# Reshaping a minibinder against holo-[acyl-carrier-protein] synthase

The starting design is a 70-residue minibinder that rests two helices against holo-[acyl-carrier-protein] synthase from Leuconostoc citreum.

Target sequence: MIIGIGNDTEAISRVGQIVARQTKFMDSILTPAEREQALERKGKHFHEFVAGRFSAKEAFSKATGYGIGEKVHWHDIEILNEPNGRPIMQVKNFRYKTYVAITHSGDFVNTVVIIERLTILERLSLKFFPKRGVL

Starting design: PADDADDADVYAFMKRLFRRRVRQIRRSNGFPNSPRDRRRFRRRVRRAFRYFRRTFGDFYDDAFFAQFLN

The predicted pose of the binder on its target:
């Protein structure tokens, strides 16, 4: 059962300017693991990756209705690529399932985040096998 | 002045990011119809502002924050 949806669009070149001039931006937005994946890329692909993660976190913020800076912080949201390149979003202490899609076109990234209720089985799994700060 | 214009664009972007956050808080808090709603809104905005200032820097100054207290 879907309970929220959010989207966001960001200019890749704009994010590149911010990363270059606001030195805390990348490390403040990206988790250590996201930063490692970002640094596997160079040039335009590096900026695309950073813009995609920033945009996805903004889309998550819109989907929940509570902005980043209250219940959720930038590093609580982590989007990592699986080996096949598919992005997977996980959110610390967040008892809902998340889905993310990231698309690049020209100088823009577009992201969509969907929030879904956990199934009964998924809720039971968390109750019996809890992990620190991860769904 | 190109470097100065680029810095102004970066700061404008970062300020717009916080304004987006305030709009989200306003929508979820409901339109402020009572003194209680206004106090809750201001408290939530202050919490978010402190986080953004700690995270991104002191260019989020008190004058900028004051714009949201009306």
């Amino acid at each position: 059962m879907i309970i929220g949806i959010g989207n966001d669009t960001e200019a890749i070149s704009r994010v590149g300017q911010i990363v270059a001039r606001q030195t805390k931006f990348m490390d403040s937005i990206l988790t250590p693991a996201e930063r490692e994946q970002a640094l596997e890329r160079k040039g335009k692909h590096f900026h695309e990756f950073v813009a995609g993660r920033f945009s996805a976190k903004e889309a998550f913020s819109k989907a929940t209705g509570y902005g980043i800076g209250e219940k959720v912080h930038w590093h609580d949201i982590e989007i990592l690529n699986e080996p096949n390149g598919r992005p997977i979003m996980q959110v610390k202490n967040f008892r809902y399932k998340t889905y993310v899609a990231i698309t690049h076109s020209g100088d823009f990234v577009n992201t969509v985040v969907i929030i879904e209720r956990l199934t009964i089985l998924e809720r039971l799994s968390l109750k019996f096998f809890p992990k620190r700060g991860v769904l | 002045p190109a470097d100065d214009a680029d810095d102004a664009d970066v700061y404008a972007f970062m300020k717009r990011l916080f304004r987006r956050r305030v709009r989200q808080i306003r929508r979820s808090n409901g339109f402020p119809n009572s003194p209680r709603d206004r106090r809750r809104f201001r408290r939530r905005v202050r919490r978010a502002f402190r986080y953004f200032r700690r995270t991104f820097g002191d260019f989020y100054d008190d004058a900028f924050f004051a714009q949201f207290l009306n």

After a short loop, binder helix 1 lays Phe13 and Leu17 on a largely hydrophobic patch, while its Arg20 and Arg21 face acidic residues. From helix 2, Arg44 pairs with target Glu70, and Tyr51 and Phe56 meet target Trp74.

All structures and outcomes here come from comparing computed interfaces, not from measurements. Each variant modifies the working design, meaning the best so far. Replacements are always in the binder.

## Variant 1

Q: On helix 1, Arg21 pairs with target Glu58 and Ser28 has no steady partner, while Arg47 on helix 2 grazes target Gly69 and Glu70. What does R21E+S28I+R47A do?

A: It scores below the working design. Ile28 reaches target Gly65 and Tyr66, but Glu21 puts a negative charge beside target Glu58, a likely source of repulsion.

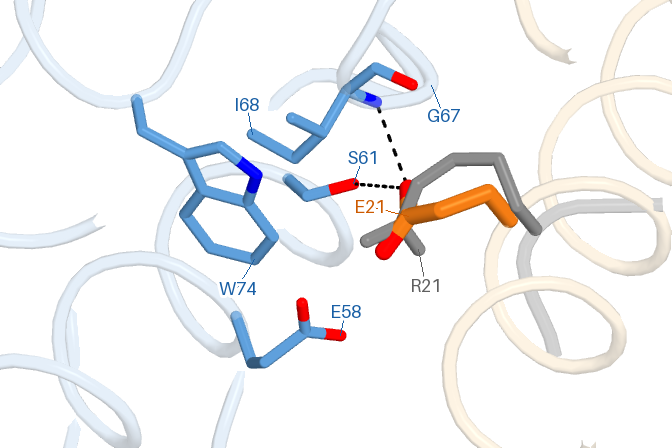
R21E near target Glu58 and Ile68, with the old side chain gray, the new one orange and target residues blue. Here and below, any dashes link polar atoms that lie close in one sampled model; the text follows the consensus of the predictions, so the two can differ.

## Variant 2

Q: Ile25 on helix 1 and Arg44 on helix 2 both touch target Glu70. How does I25H+R44K fare?

A: The modelled interaction gets much weaker. His25 hydrogen-bonds to Glu70, but Lys44 loses the salt bridge, suggesting that positive charge alone cannot substitute for arginine's reach.

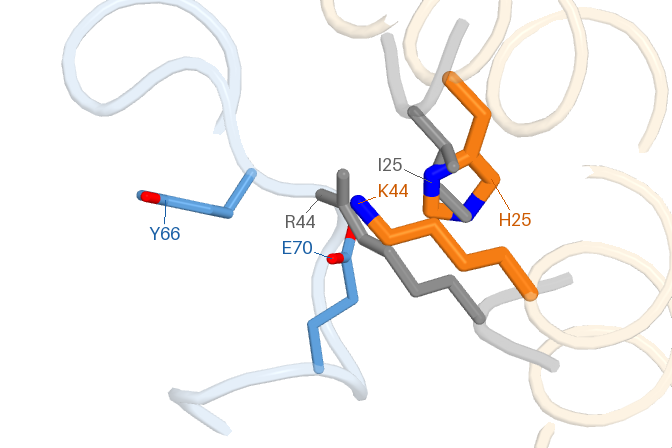
I25H+R44K with target Tyr66 and Glu70.

## Variant 3

Q: What if the same partners of target Glu70 change through I25R+R44H?

A: This is expected to reduce affinity sharply. Arg25 forms a salt bridge to Glu70 while His44 disengages, so moving the bridge to helix 1 apparently fails to compensate.

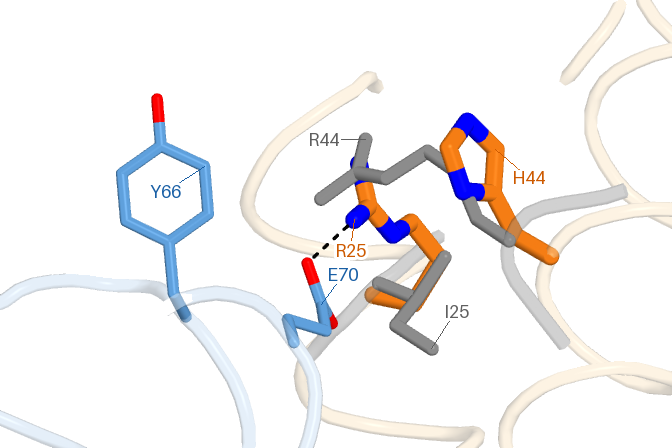
I25R+R44H with target Tyr66 and Glu70.

## Variant 4

Q: Phe13 lies against target Arg14, Ile18 and Phe54, and Tyr51 hydrogen-bonds to the backbone of target Trp74. What follows from F13Y+Y51F?

A: It scores far below the working design. Tyr13 bonds to target Glu10 but leaves Phe54, and Phe51 lacks the hydroxyl for the backbone bond. Either change could be responsible.

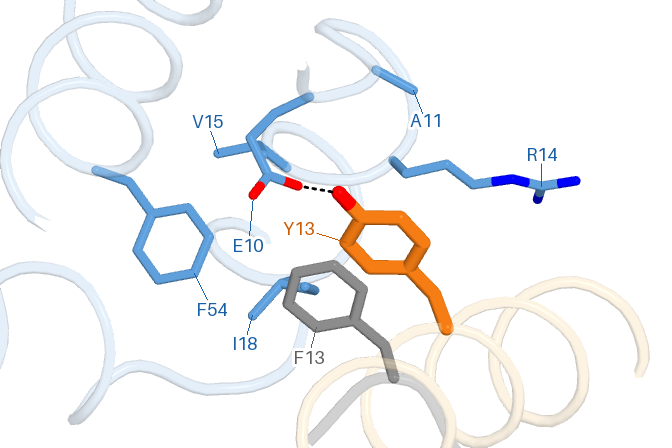
F13Y among target Glu10, Arg14, Ile18 and Phe54.

## Variant 5

Q: Phe13 covers the hydrophobic patch, and Arg20 forms salt bridges with target Asp8, Glu10 and Glu58. What about F13M+R20L?

A: The pair is predicted to be very harmful, and the binder cannot be placed reliably. Losing both an aromatic ring and a complementary charge may remove too much anchoring.

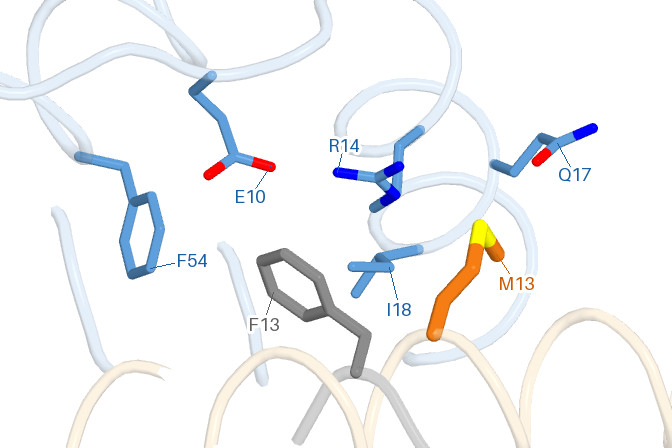
F13M beside target Arg14, Ile18 and Phe54.

## Variant 6

Q: Along helix 2, Arg44 holds target Glu70, Tyr51 meets target Gly69, His73 and Trp74, and Phe52 brushes target Ile68 and Trp74. What does R44K+Y51L+F52M bring?

A: The modelled interaction gets weaker. Lys44 and Met52 find no steady partners, and Leu51 only skims the surface. Helix 2 seems to loosen its hold.

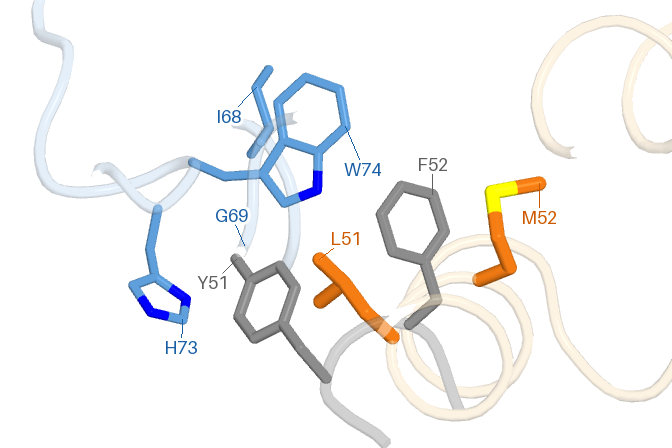
Y51L+F52M facing target Ile68, Gly69, His73 and Trp74.

## Variant 7

Q: Ala5 in the opening loop has no steady contact, while Arg21 touches target Glu58, Gly67 and Ile68. How does A5V+R21Q compare?

A: It is expected to enhance affinity and becomes the working design. Gln21 hydrogen-bonds to Glu58 and the Ile68 backbone, binder Ser28 gains a bond to the target Gly65 backbone, and Val5 stays free. A compact, neutral amide may suit this site better than either charged residue tried, though neither replacement is tested alone.

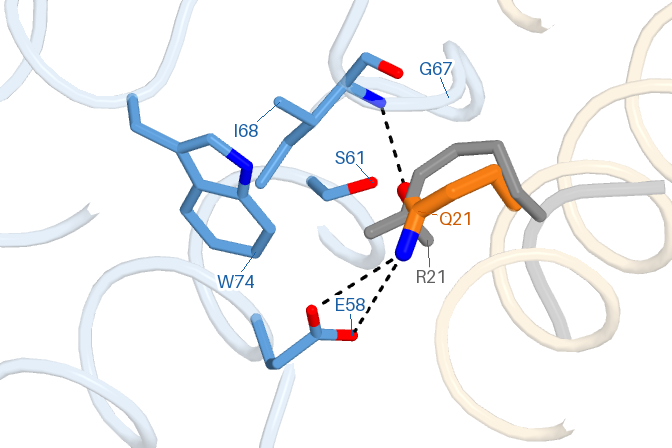
R21Q with target Glu58, Ser61 and Ile68.

## Variant 8

Q: Phe13 sits on the hydrophobic patch, Ile25 on target Glu70, and Ala48 of helix 2 on target Gly69. What happens with F13I+I25L+A48R?

A: Predicted affinity drops steeply, and no dependable binding arrangement emerges. The lost ring or crowding by Arg48 might contribute, but there are no contacts to confirm this.

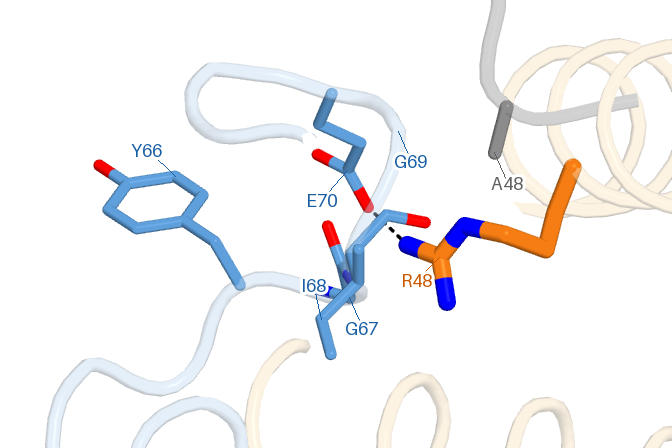
A48R beside the target loop from Tyr66 to Glu70.

## Variant 9

Q: Phe13 contacts target Arg14, Ile18, Phe25 and Phe54, and Ser28 bonds to target Gly65. What is the effect of F13V+S28Q?

A: It scores far below the working design, and the binder's position is uncertain. Valine may be too small for the patch, or glutamine too long beside Gly65.

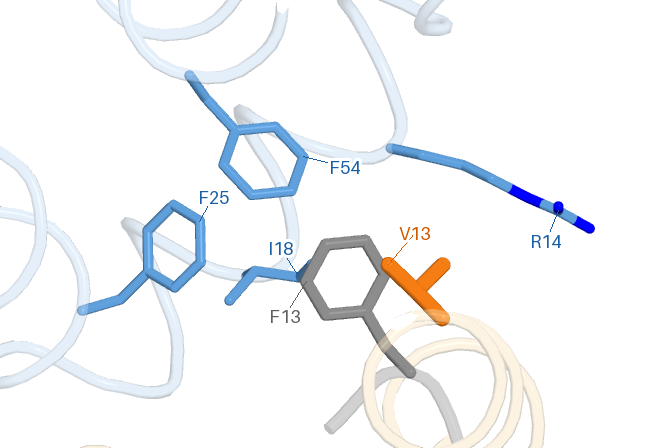
F13V among target Arg14, Ile18, Phe25 and Phe54.

## Variant 10

Q: Ile25 leans on target Glu70, and Arg47 now bonds to that residue's backbone. Where does I25V+R47D land?

A: It is predicted to be harmless but no advance, and is not kept. Val25 still touches Glu70, while Asp47 merely grazes target Gly69, so the Arg47 bond appears dispensable.

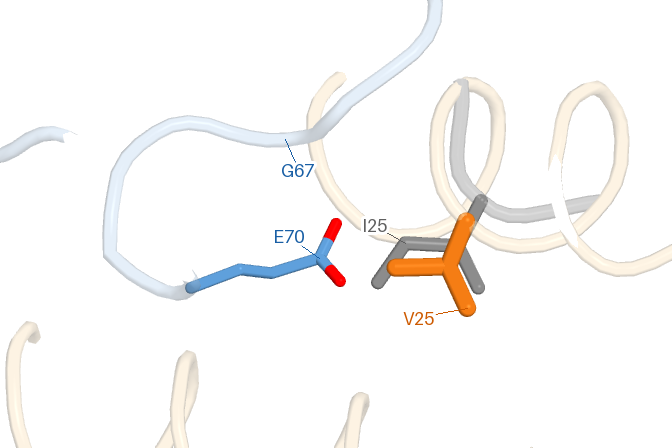
I25V near target Gly67 and Glu70.

## Variant 11

Q: On helix 1, Leu17 touches target Phe54 and Trp74 and Gln24 touches target Lys62, while Phe52 on helix 2 also meets Trp74. What does L17I+Q24V+F52H do?

A: The modelled interaction gets stronger, making this the working design. Ile17 adds target Phe25, Val24 nestles against target Lys62, Gly65, Tyr66 and Gly67, and His52 hydrogen-bonds to Trp74. Closer shape matching and the new bond may both help, but their shares cannot be separated.

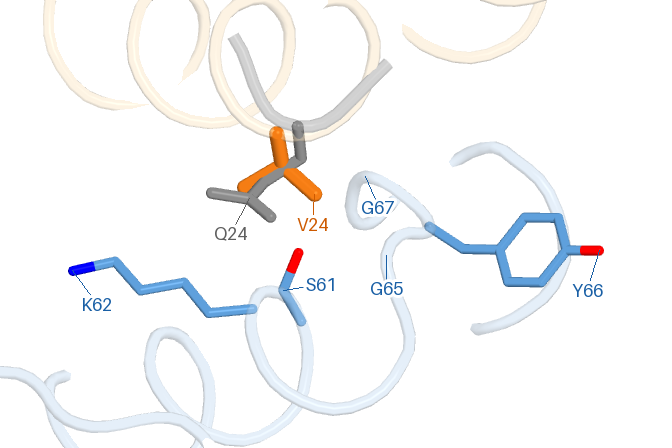
Q24V against target Lys62, Gly65, Tyr66 and Gly67.

## Variant 12

Q: Asp7 on helix 1 pairs with target Arg21, Ile25 touches target Glu70, and Tyr51 bonds to the target Trp74 backbone. How does D7Q+I25L+Y51H fare?

A: A large loss of affinity is expected. Gln7 disengages, Leu25 makes only glancing contact, and His51 bonds to target His73 instead. The missing salt bridge and backbone bond are plausible causes.

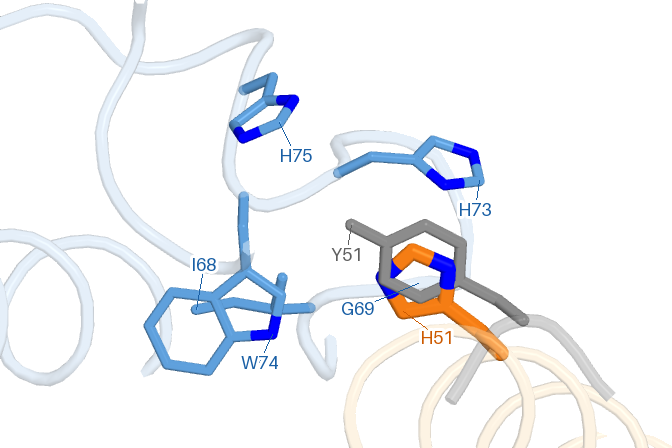
Y51H with target Gly69, His73 and Trp74.

## Variant 13

Q: Loop residue Asp4 has no steady partner, Phe13 touches target Arg14, Ile18 and Phe25, and Arg44 engages target Gly65 and Glu70. What about D4L+F13I+R44A?

A: The combination is predicted to be very harmful. Leu4 stays free, Ile13 misses Phe25, and Ala44 touches Glu70 without arginine's polar bonds. Both helices probably lose anchoring.

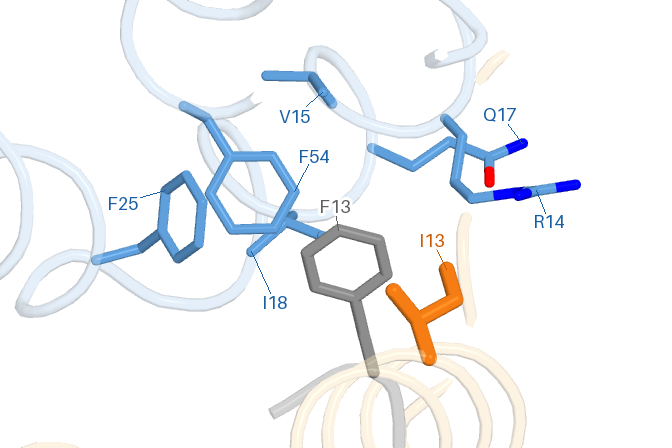
F13I near target Arg14, Ile18 and Phe25.

## Variant 14

Q: Arg20 bridges target Asp8, Glu10 and Glu58, while Thr55 on helix 2 brushes target Lys24 and Ser28. What comes of R20K+T55L?

A: It scores about level with the working design, which stays. Lys20 keeps the Asp8 salt bridge, and Leu55 rests on target Ser28. Binder Arg16 picks up Glu10, perhaps compensating.

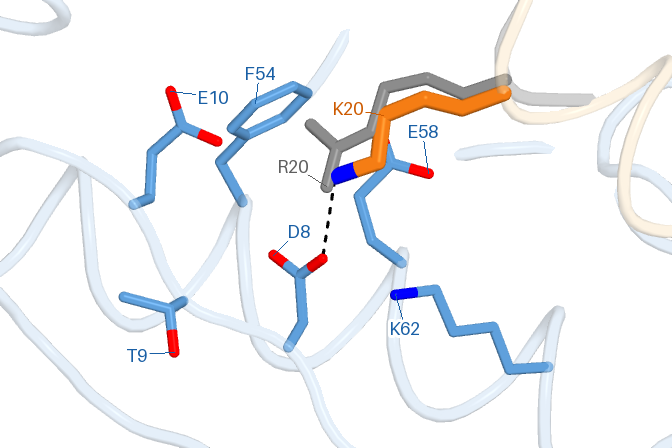
R20K facing target Asp8, Glu10 and Glu58.

## Variant 15

Q: Tyr11 on helix 1 grazes target Gln22, and Arg20 faces the same acidic cluster. How does Y11H+R20Y compare?

A: Predicted affinity is essentially unchanged, and the variant is set aside. His11 has no steady contact. Tyr20 hydrogen-bonds to target Asp8 and lies along target Glu58 and Lys62. Binder Arg16 again pairs with target Glu10, so position 20 may not need a charge.

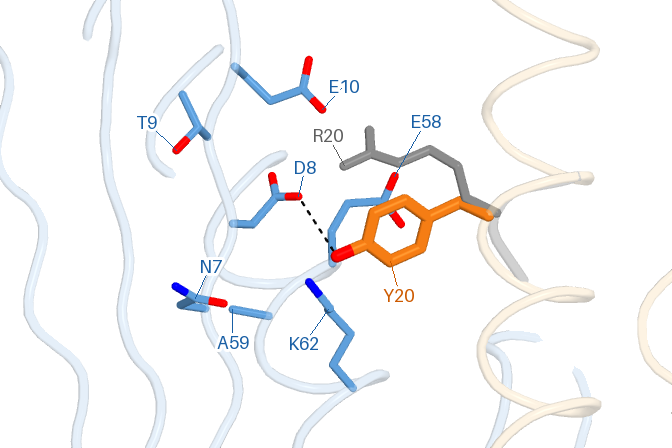
R20Y among target Asp8, Glu58 and Lys62.

## Variant 16

Q: On helix 2, Ala48 touches target Gly69, and Phe56 touches target Ser28, Ile29 and Trp74. What follows from A48V+F56Y?

A: It is expected to reduce affinity. Val48 shifts to target Gly67 and Glu70, while Tyr56 bonds to target Ser28 but leaves Ile29 and Trp74. That polar bond may not repay the lost hydrophobic contact.

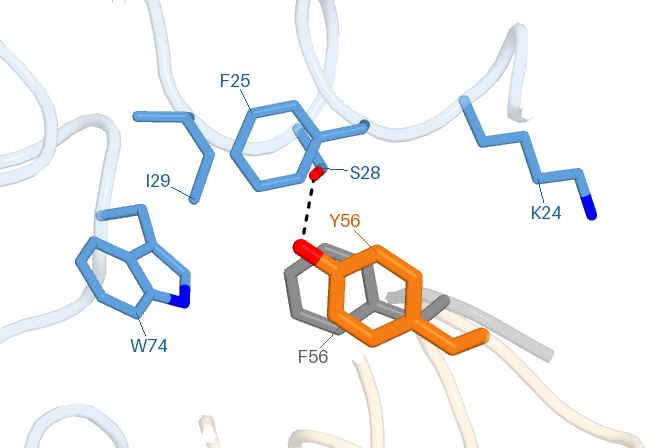
F56Y with target Ser28, Ile29 and Trp74.

## Variant 17

Q: In the loop, Asp3 now lacks a steady partner and Val5 touches target Gln17 and Arg21, while Phe13 occupies its patch. What does D3L+V5M+F13V do?

A: It scores below the working design. Leu3 skims target Ala20, Met5 keeps only target Arg21, and Val13 keeps only target Ile18. Poorer coverage of the patch is a likely contributor.

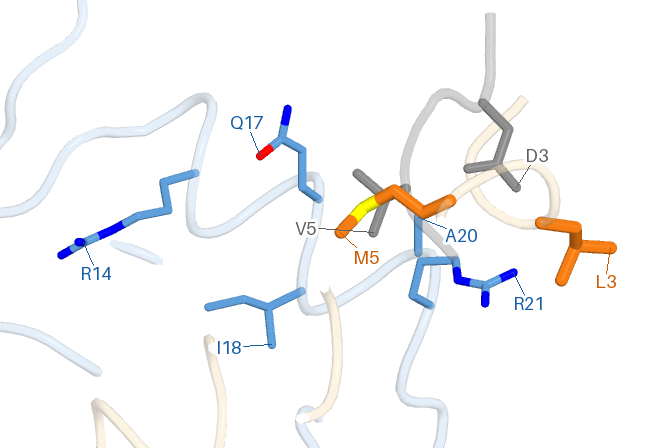
D3L+V5M near target Gln17, Ala20 and Arg21.

## The final design

The best design comes from variant 11 and carries A5V+L17I+R21Q+Q24V+F52H. It scores far above the start, and its interface is predicted with confidence.

Final sequence: PADDVDDADVYAFMKRIFRRQVRVIRRSNGFPNSPRDRRRFRRRVRRAFRYHRRTFGDFYDDAFFAQFLN

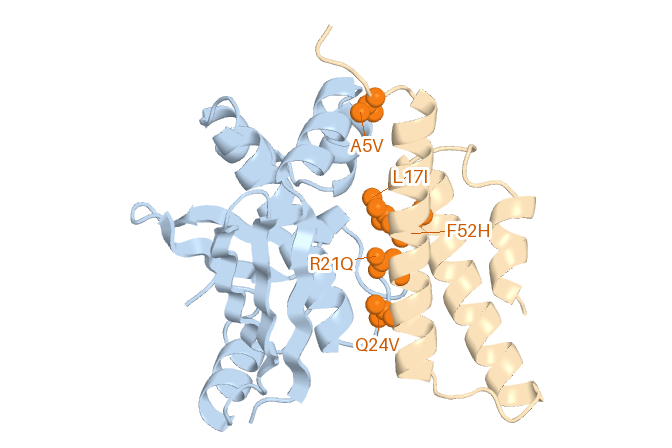
The final complex, with the target pale blue, the binder pale orange and side chains that differ from the start as orange spheres.

## What this target wants from a binder

Every variant combines replacements, so preferences at single positions are inferences.

On binder helix 1, the predictions favor phenylalanine at 13 and isoleucine at 17 for the hydrophobic patch, neutral glutamine at 21 beside target Glu58, and compact valine at 24 against the target's glycine-rich loop. Position 20 accepts arginine, lysine or tyrosine, each able to bond to target Asp8.

On helix 2, they favor arginine at 44 for target Glu70 and small alanine at 48 against target Gly69. Around target Trp74, they favor hydrogen-bonding tyrosine at 51 and histidine at 52, with nonpolar phenylalanine at 56. Positions 47 and 55 appear more forgiving.

The predictions argue against an acid at binder position 21 and against replacing binder Phe13, Arg44 or Tyr51. Every variant that alters one of these scores lower, even when the new side chain closely resembles the old.